# Substitutions in a minibinder against DicC

The target was DicC, a transcriptional repressor from prophage Qin of Enterobacterales.

Target sequence: MHKNDVIAYFGNGTKTARALGISKSTVSLWDVVIPWKYALLVEKVTKGGIKYDAALYQKNNTAGCNHQ

The starting design was a 94-residue minibinder: SSPADRRFRLTMEVPRDIAREKSPEKYQALEEFAIELRAARRARRAGEPLSPENRFFEPFSDRQLDMMERLANEVIPRLRKALAAEAAAKKKNQ

Modelled complex:
């Protein structure tokens, strides 16, 4: 689940944090791919509007290795 | 209610939704959730700060973490059995 998709869904980082019950600082610290635990919460809160993508969270997959 | 109470309630619903969906890929996420939850509870009992990957559990009380672990222990074996039954049925039809 990509941070930009989540931010766009909720409107901004503050609204995203409020919807999930987390701090704005937590949202601000997310990388391009958000942590999988927060991804599951986002899918729940959006009622499937953004779906959990397990392929982004495979053990040998890192968000920083895009040129492979 | 408070932001932490909302997050607790939502977190308790996620394992139930995964069990209903019978998703193999979310089953793996649920197993990892239980492993991280146990590690977070262990660290808290030891008086240690949570690791960055376990910070997700930081705002929850010991009682809330216990409730989450009990739910995961109930759901994981039920879902594992359901997924195995569906996989067996698919192999028969191939």

All structures and binding effects described here were computed, not measured in a laboratory.

The binder's first helix ran past target A19 to I22 and along target L40 to V45, with binder D17 forming a salt bridge to target K44. Its second helix covered target W36 and made salt bridges to target K37 and E43. A following loop set binder F56 and F57 against target K37.

Each trial altered the binder and was compared with the working design, the best so far.

## Trial 1

E13K with E53Q was predicted to be tolerated, without improvement, so the working design stayed unchanged. Position 13 in the first helix still packed against target K44 despite the charge reversal. Loop position 53 hydrogen-bonded to target K37 through its backbone, which glutamine could do equally well.

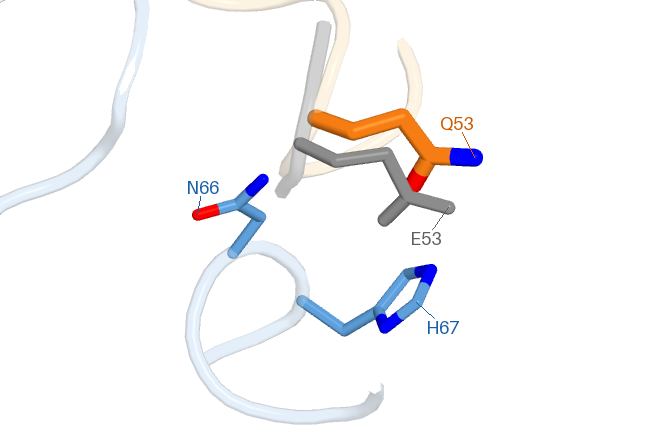
E53Q near target N66 and H67, with the old side chain gray, the new one orange and target residues blue. Dashes in these pictures mark polar contacts in a single prediction; only those that persist from model to model count as bonds in the text.

## Trial 2

R7Q with E25D greatly increased predicted affinity, and both were carried forward. In the first helix, Q7 kept contact with target I22 but exchanged target L41 for G21, while binder R6 gained packing against target L20 and G21. In the second helix, D25 still touched target A54. The shorter, neutral glutamine may have let the first helix settle, although neither substitution was tested alone.

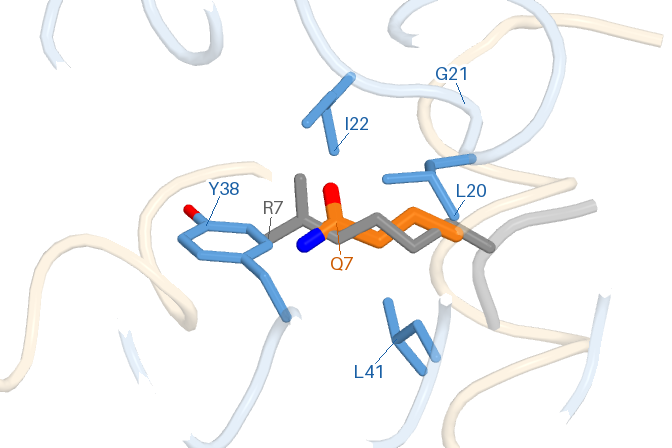
R7Q with target L20, G21, I22, Y38 and L41.

## Trial 3

Q7T with V14E was predicted to be severely damaging. T7 hydrogen-bonded to the backbone of target L20 and touched target L41, but binder R6 lost its packing on target A19 to G21. Further along the helix, E14 replaced a hydrophobic contact to target L40 with a probable repulsion from target E43. Neither substitution was kept.

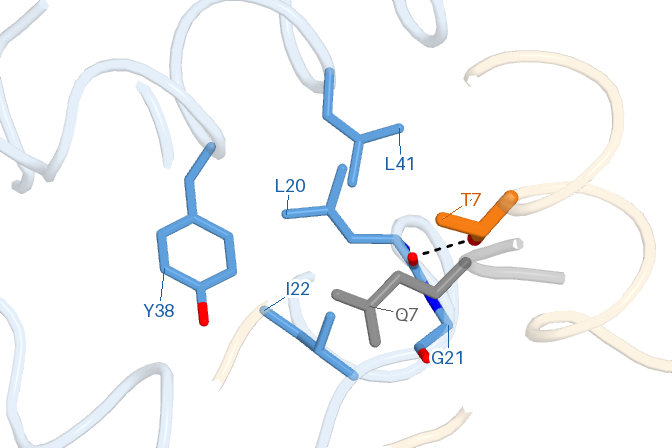
Q7T beside target L20, G21, I22, Y38 and L41.

## Trial 4

The predicted effect of E32R with K90R was positive, and both entered the working design. In the second helix, R32 packed against target W36, as glutamate had. Arginine can form a cation–π interaction with tryptophan, a possible source of the gain. Position 90 in the third helix made no persistent target contact, but its contribution could not be excluded.

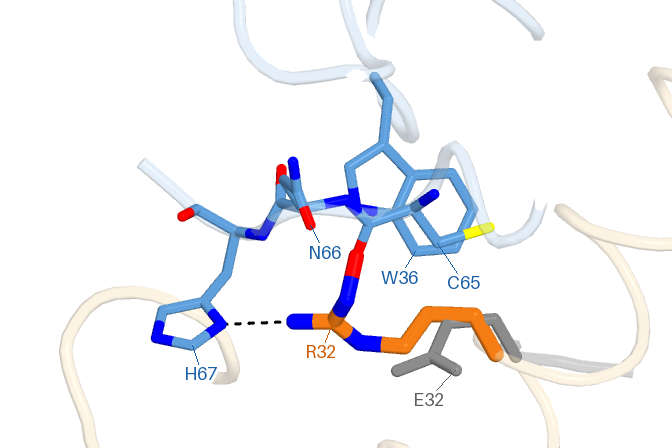
E32R with target W36, C65, N66 and H67.

## Trial 5

V14A with A29R sharply decreased predicted affinity and was discarded. A14 only grazed target L40. In the second helix, R29 reached target Y52 as well as W36, but binder K26 lost target L40 and Y52, and binder D25 lost target A54. The long arginine may have crowded out its neighbours.

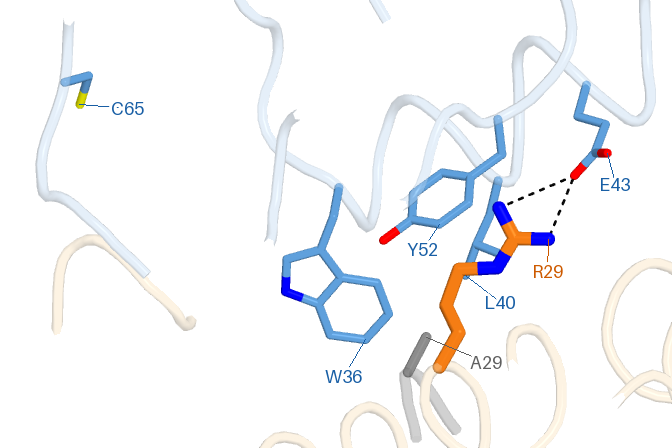
A29R among target W36, L40, E43, Y52 and C65.

## Trial 6

L10A with R32I had a negative predicted effect and was set aside. In the first helix, L10 had packed against target L20 and V45, whereas alanine scarcely reached the surface. Binder R6 also moved its hydrogen bond from the backbone of target A19 to that of R18. I32 still touched target W36 but could offer no cation–π interaction.

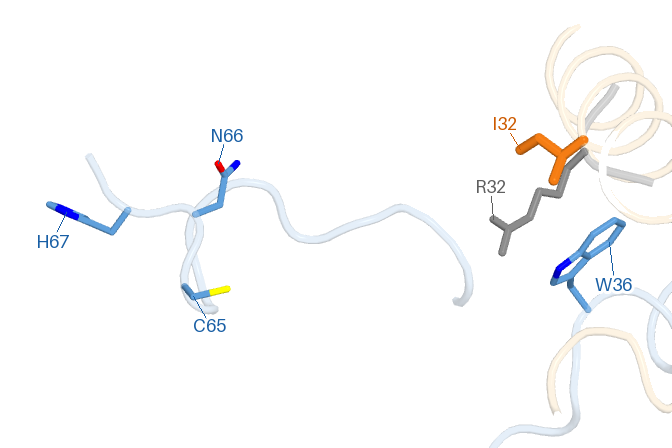
R32I near target W36, C65, N66 and H67.

## Trial 7

Predicted affinity decreased with E13Y and D17E, so neither was adopted. Both original first-helix residues formed salt bridges with target K44. E17 preserved its bridge and added packing, but neutral Y13 retained only packing. The lysine may have been better served by a pair of acidic partners, though the tolerated reversal in trial 1 suggested that charge at 13 was not the whole explanation.

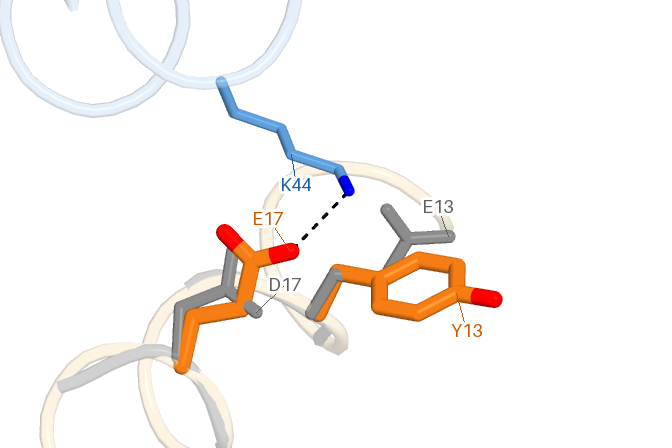
E13Y and D17E beside target K44.

## Trial 8

Q28D with F56I was predicted to be highly damaging and was dropped. Q28, in the second helix, had no lasting target contact, whereas F56 in the loop packed against target K37, Y38 and L41. The variant could not be placed reliably on the target. Loss of the aromatic ring was the likelier cause, since branched isoleucine is hydrophobic but differently shaped.

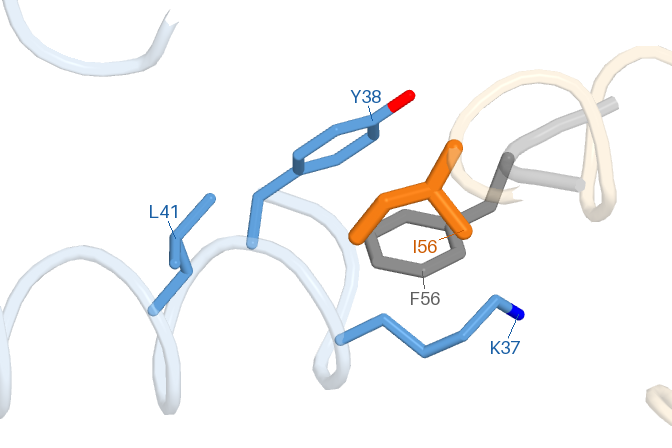
F56I with target K37, Y38 and L41.

## Trial 9

The predicted effect of R6Y with D17W was negative, leaving the working design in place. Y6 kept the hydrogen bond to the backbone of target A19 but lost packing against that residue. W17 spread over target L40, E43 and K44 at the expense of the K44 salt bridge. Broader packing apparently did not repay these first-helix losses.

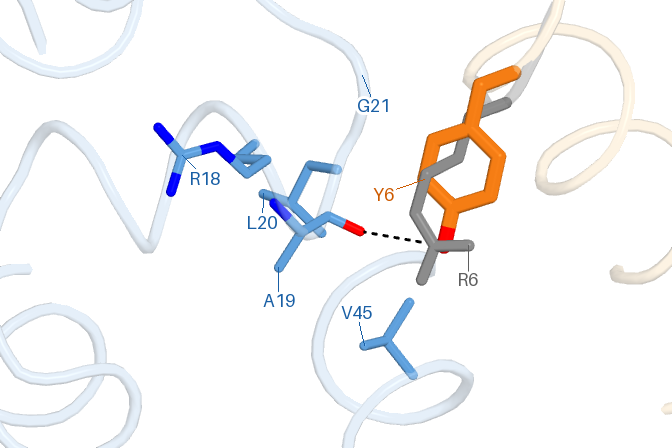
R6Y alongside target R18, A19, L20, G21 and V45.

## Trial 10

E36D with F57D produced a large decrease in predicted affinity and was rejected. Binder E36, in the second helix, had formed a salt bridge with target K37, while binder F57 packed against the same lysine. No dependable binding arrangement emerged. Although both aspartates complemented the lysine's charge, they may have lacked the necessary reach and nonpolar surface.

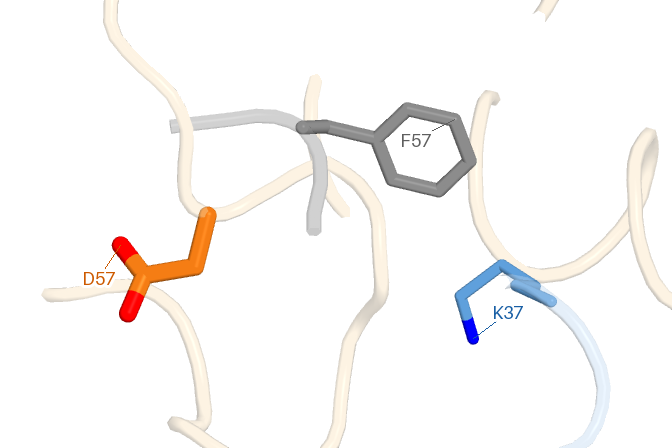
F57D near target K37, with the variant superimposed on the earlier design's pose.

## Trial 11

A29I with R32Y was predicted to be very damaging, and neither was retained. Both second-helix positions still touched target W36. I29 also reached target L40 and Y52, while binder K26 lost L40. As in trial 5, enlarging position 29 seemed to displace a neighbour, though removing binder R32 may also have mattered.

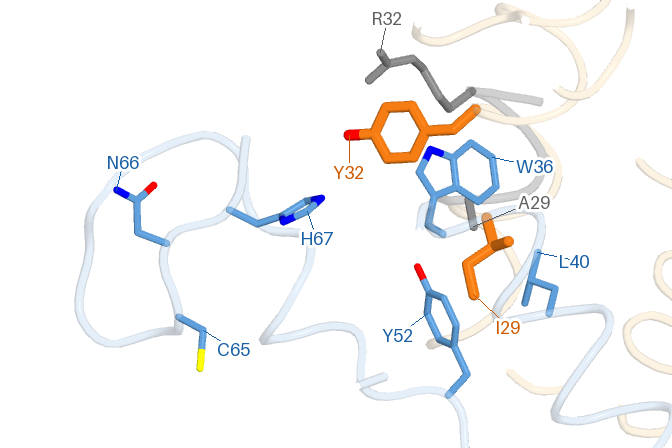
A29I and R32Y with target W36, L40, Y52, C65, N66 and H67.

## Trial 12

L10A with F33A had a strongly negative predicted effect and went no further. A10 again made only marginal contact, and binder R6 again lost its hydrogen bond to target A19. In the second helix, F33 had packed against target W36 and K37, but alanine held neither. The steeper decline than in trial 6 suggested that this ring mattered.

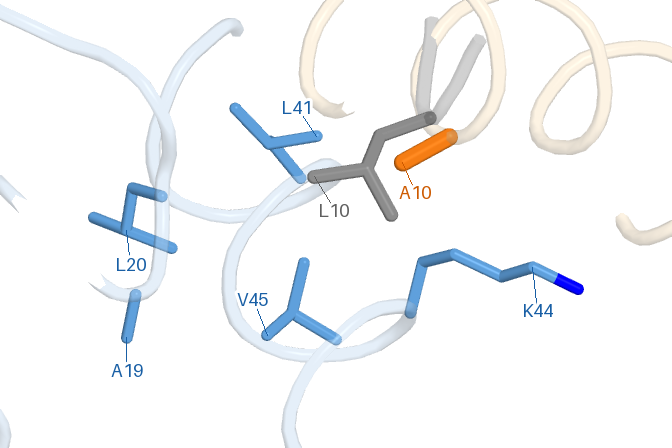
L10A facing target A19, L20, L41, K44 and V45.

## Trial 13

Predicted affinity decreased greatly with Q7N and F33W, which were both discarded. Like threonine, N7 hydrogen-bonded to the backbone of target L20 and touched target L41, while binder R6 lost its packing on target A19 to G21. The repetition suggested that short polar residues at 7 shifted the helix unfavorably. W33 still contacted target W36 and K37, and its own effect remained unclear.

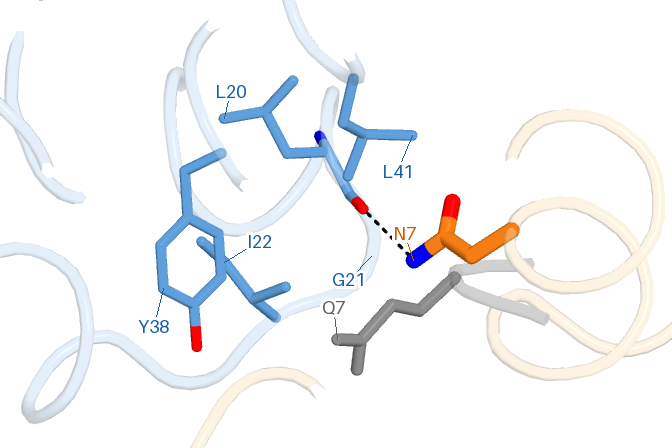
Q7N beside target L20, G21, I22, Y38 and L41.

## Trial 14

F56K alone was predicted to be severely damaging and was not kept. Without phenylalanine against target K37, Y38 and L41, the binder had no well-defined placement. Lysine may have been repelled by target K37, but the similar result with isoleucine in trial 8 pointed to the missing ring as a shared cause.

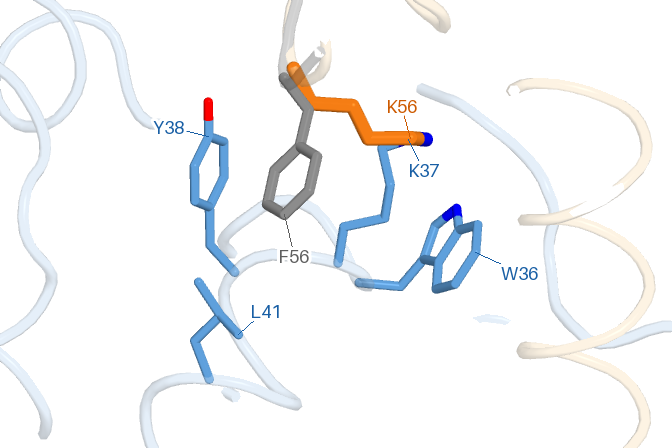
F56K with target W36, K37, Y38 and L41, the variant overlaid on the earlier design's pose.

## Trial 15

For F33P with F57R, the predicted effect was strongly negative, and the working design stood. Both phenylalanines had packed against target K37, and the variant's position on the target was uncertain. Proline probably disturbed the second helix, while arginine replaced a loop ring with a charge that could repel the lysine.

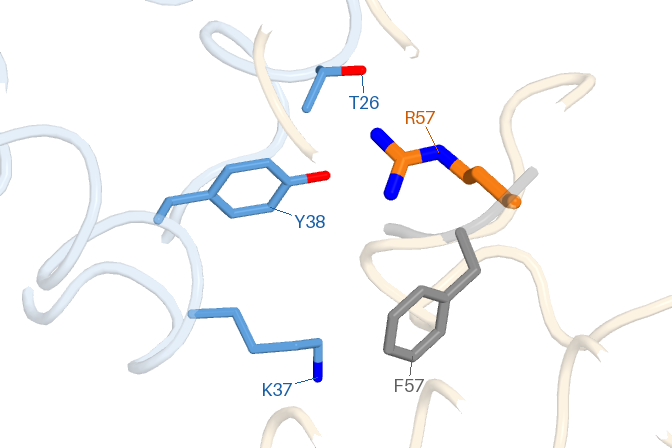
F57R with target T26, K37 and Y38, the variant overlaid on the earlier design's pose.

## Trial 16

R16E alone was predicted to be advantageous and joined the working design. Neither residue at this first-helix position made a persistent target contact. Binder L10 gained packing against target K44, but that had also happened in trials 3 and 13, so the contacts did not explain the gain. A more negative helix may have suited the target's lysines.

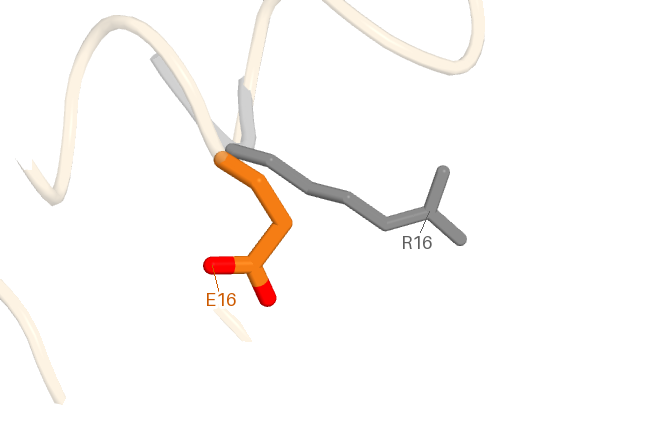
R16E, with no target residue close enough to be drawn.

## The final design

The best design carried R7Q, R16E, E25D, E32R and K90R. Its interface was modelled with confidence, and its predicted affinity was far above that of the start.

Final sequence: SSPADRQFRLTMEVPEDIAREKSPDKYQALERFAIELRAARRARRAGEPLSPENRFFEPFSDRQLDMMERLANEVIPRLRKALAAEAAARKKNQ

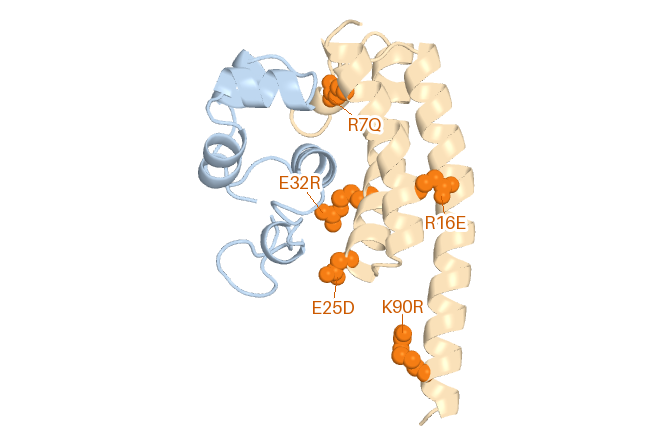
The final complex, with the target pale blue, the binder pale orange and side chains differing from the start as orange spheres.

## What the predictions favored

Around target W36, K37, Y38 and L41, the predictions favored phenylalanines at binder positions 33, 56 and 57, with binder E36 pairing with the lysine. Evidence was firmest for position 56, the only one of these changed alone. Beside target W36, they favored a small alanine at binder 29 and arginine at binder 32.

Along the first helix, the preferred binder residues were R6 and Q7 against target A19 to I22, hydrophobic L10 against target L20 and V45, and acidic E13 and D17 beside target K44. Just outside the interface, glutamate was preferred to arginine at binder 16.

The changes to avoid, mostly inferred from paired substitutions, were removing the interface rings, shortening binder positions 7, 10 or 14, enlarging position 29, and adding negative charge beside target E43.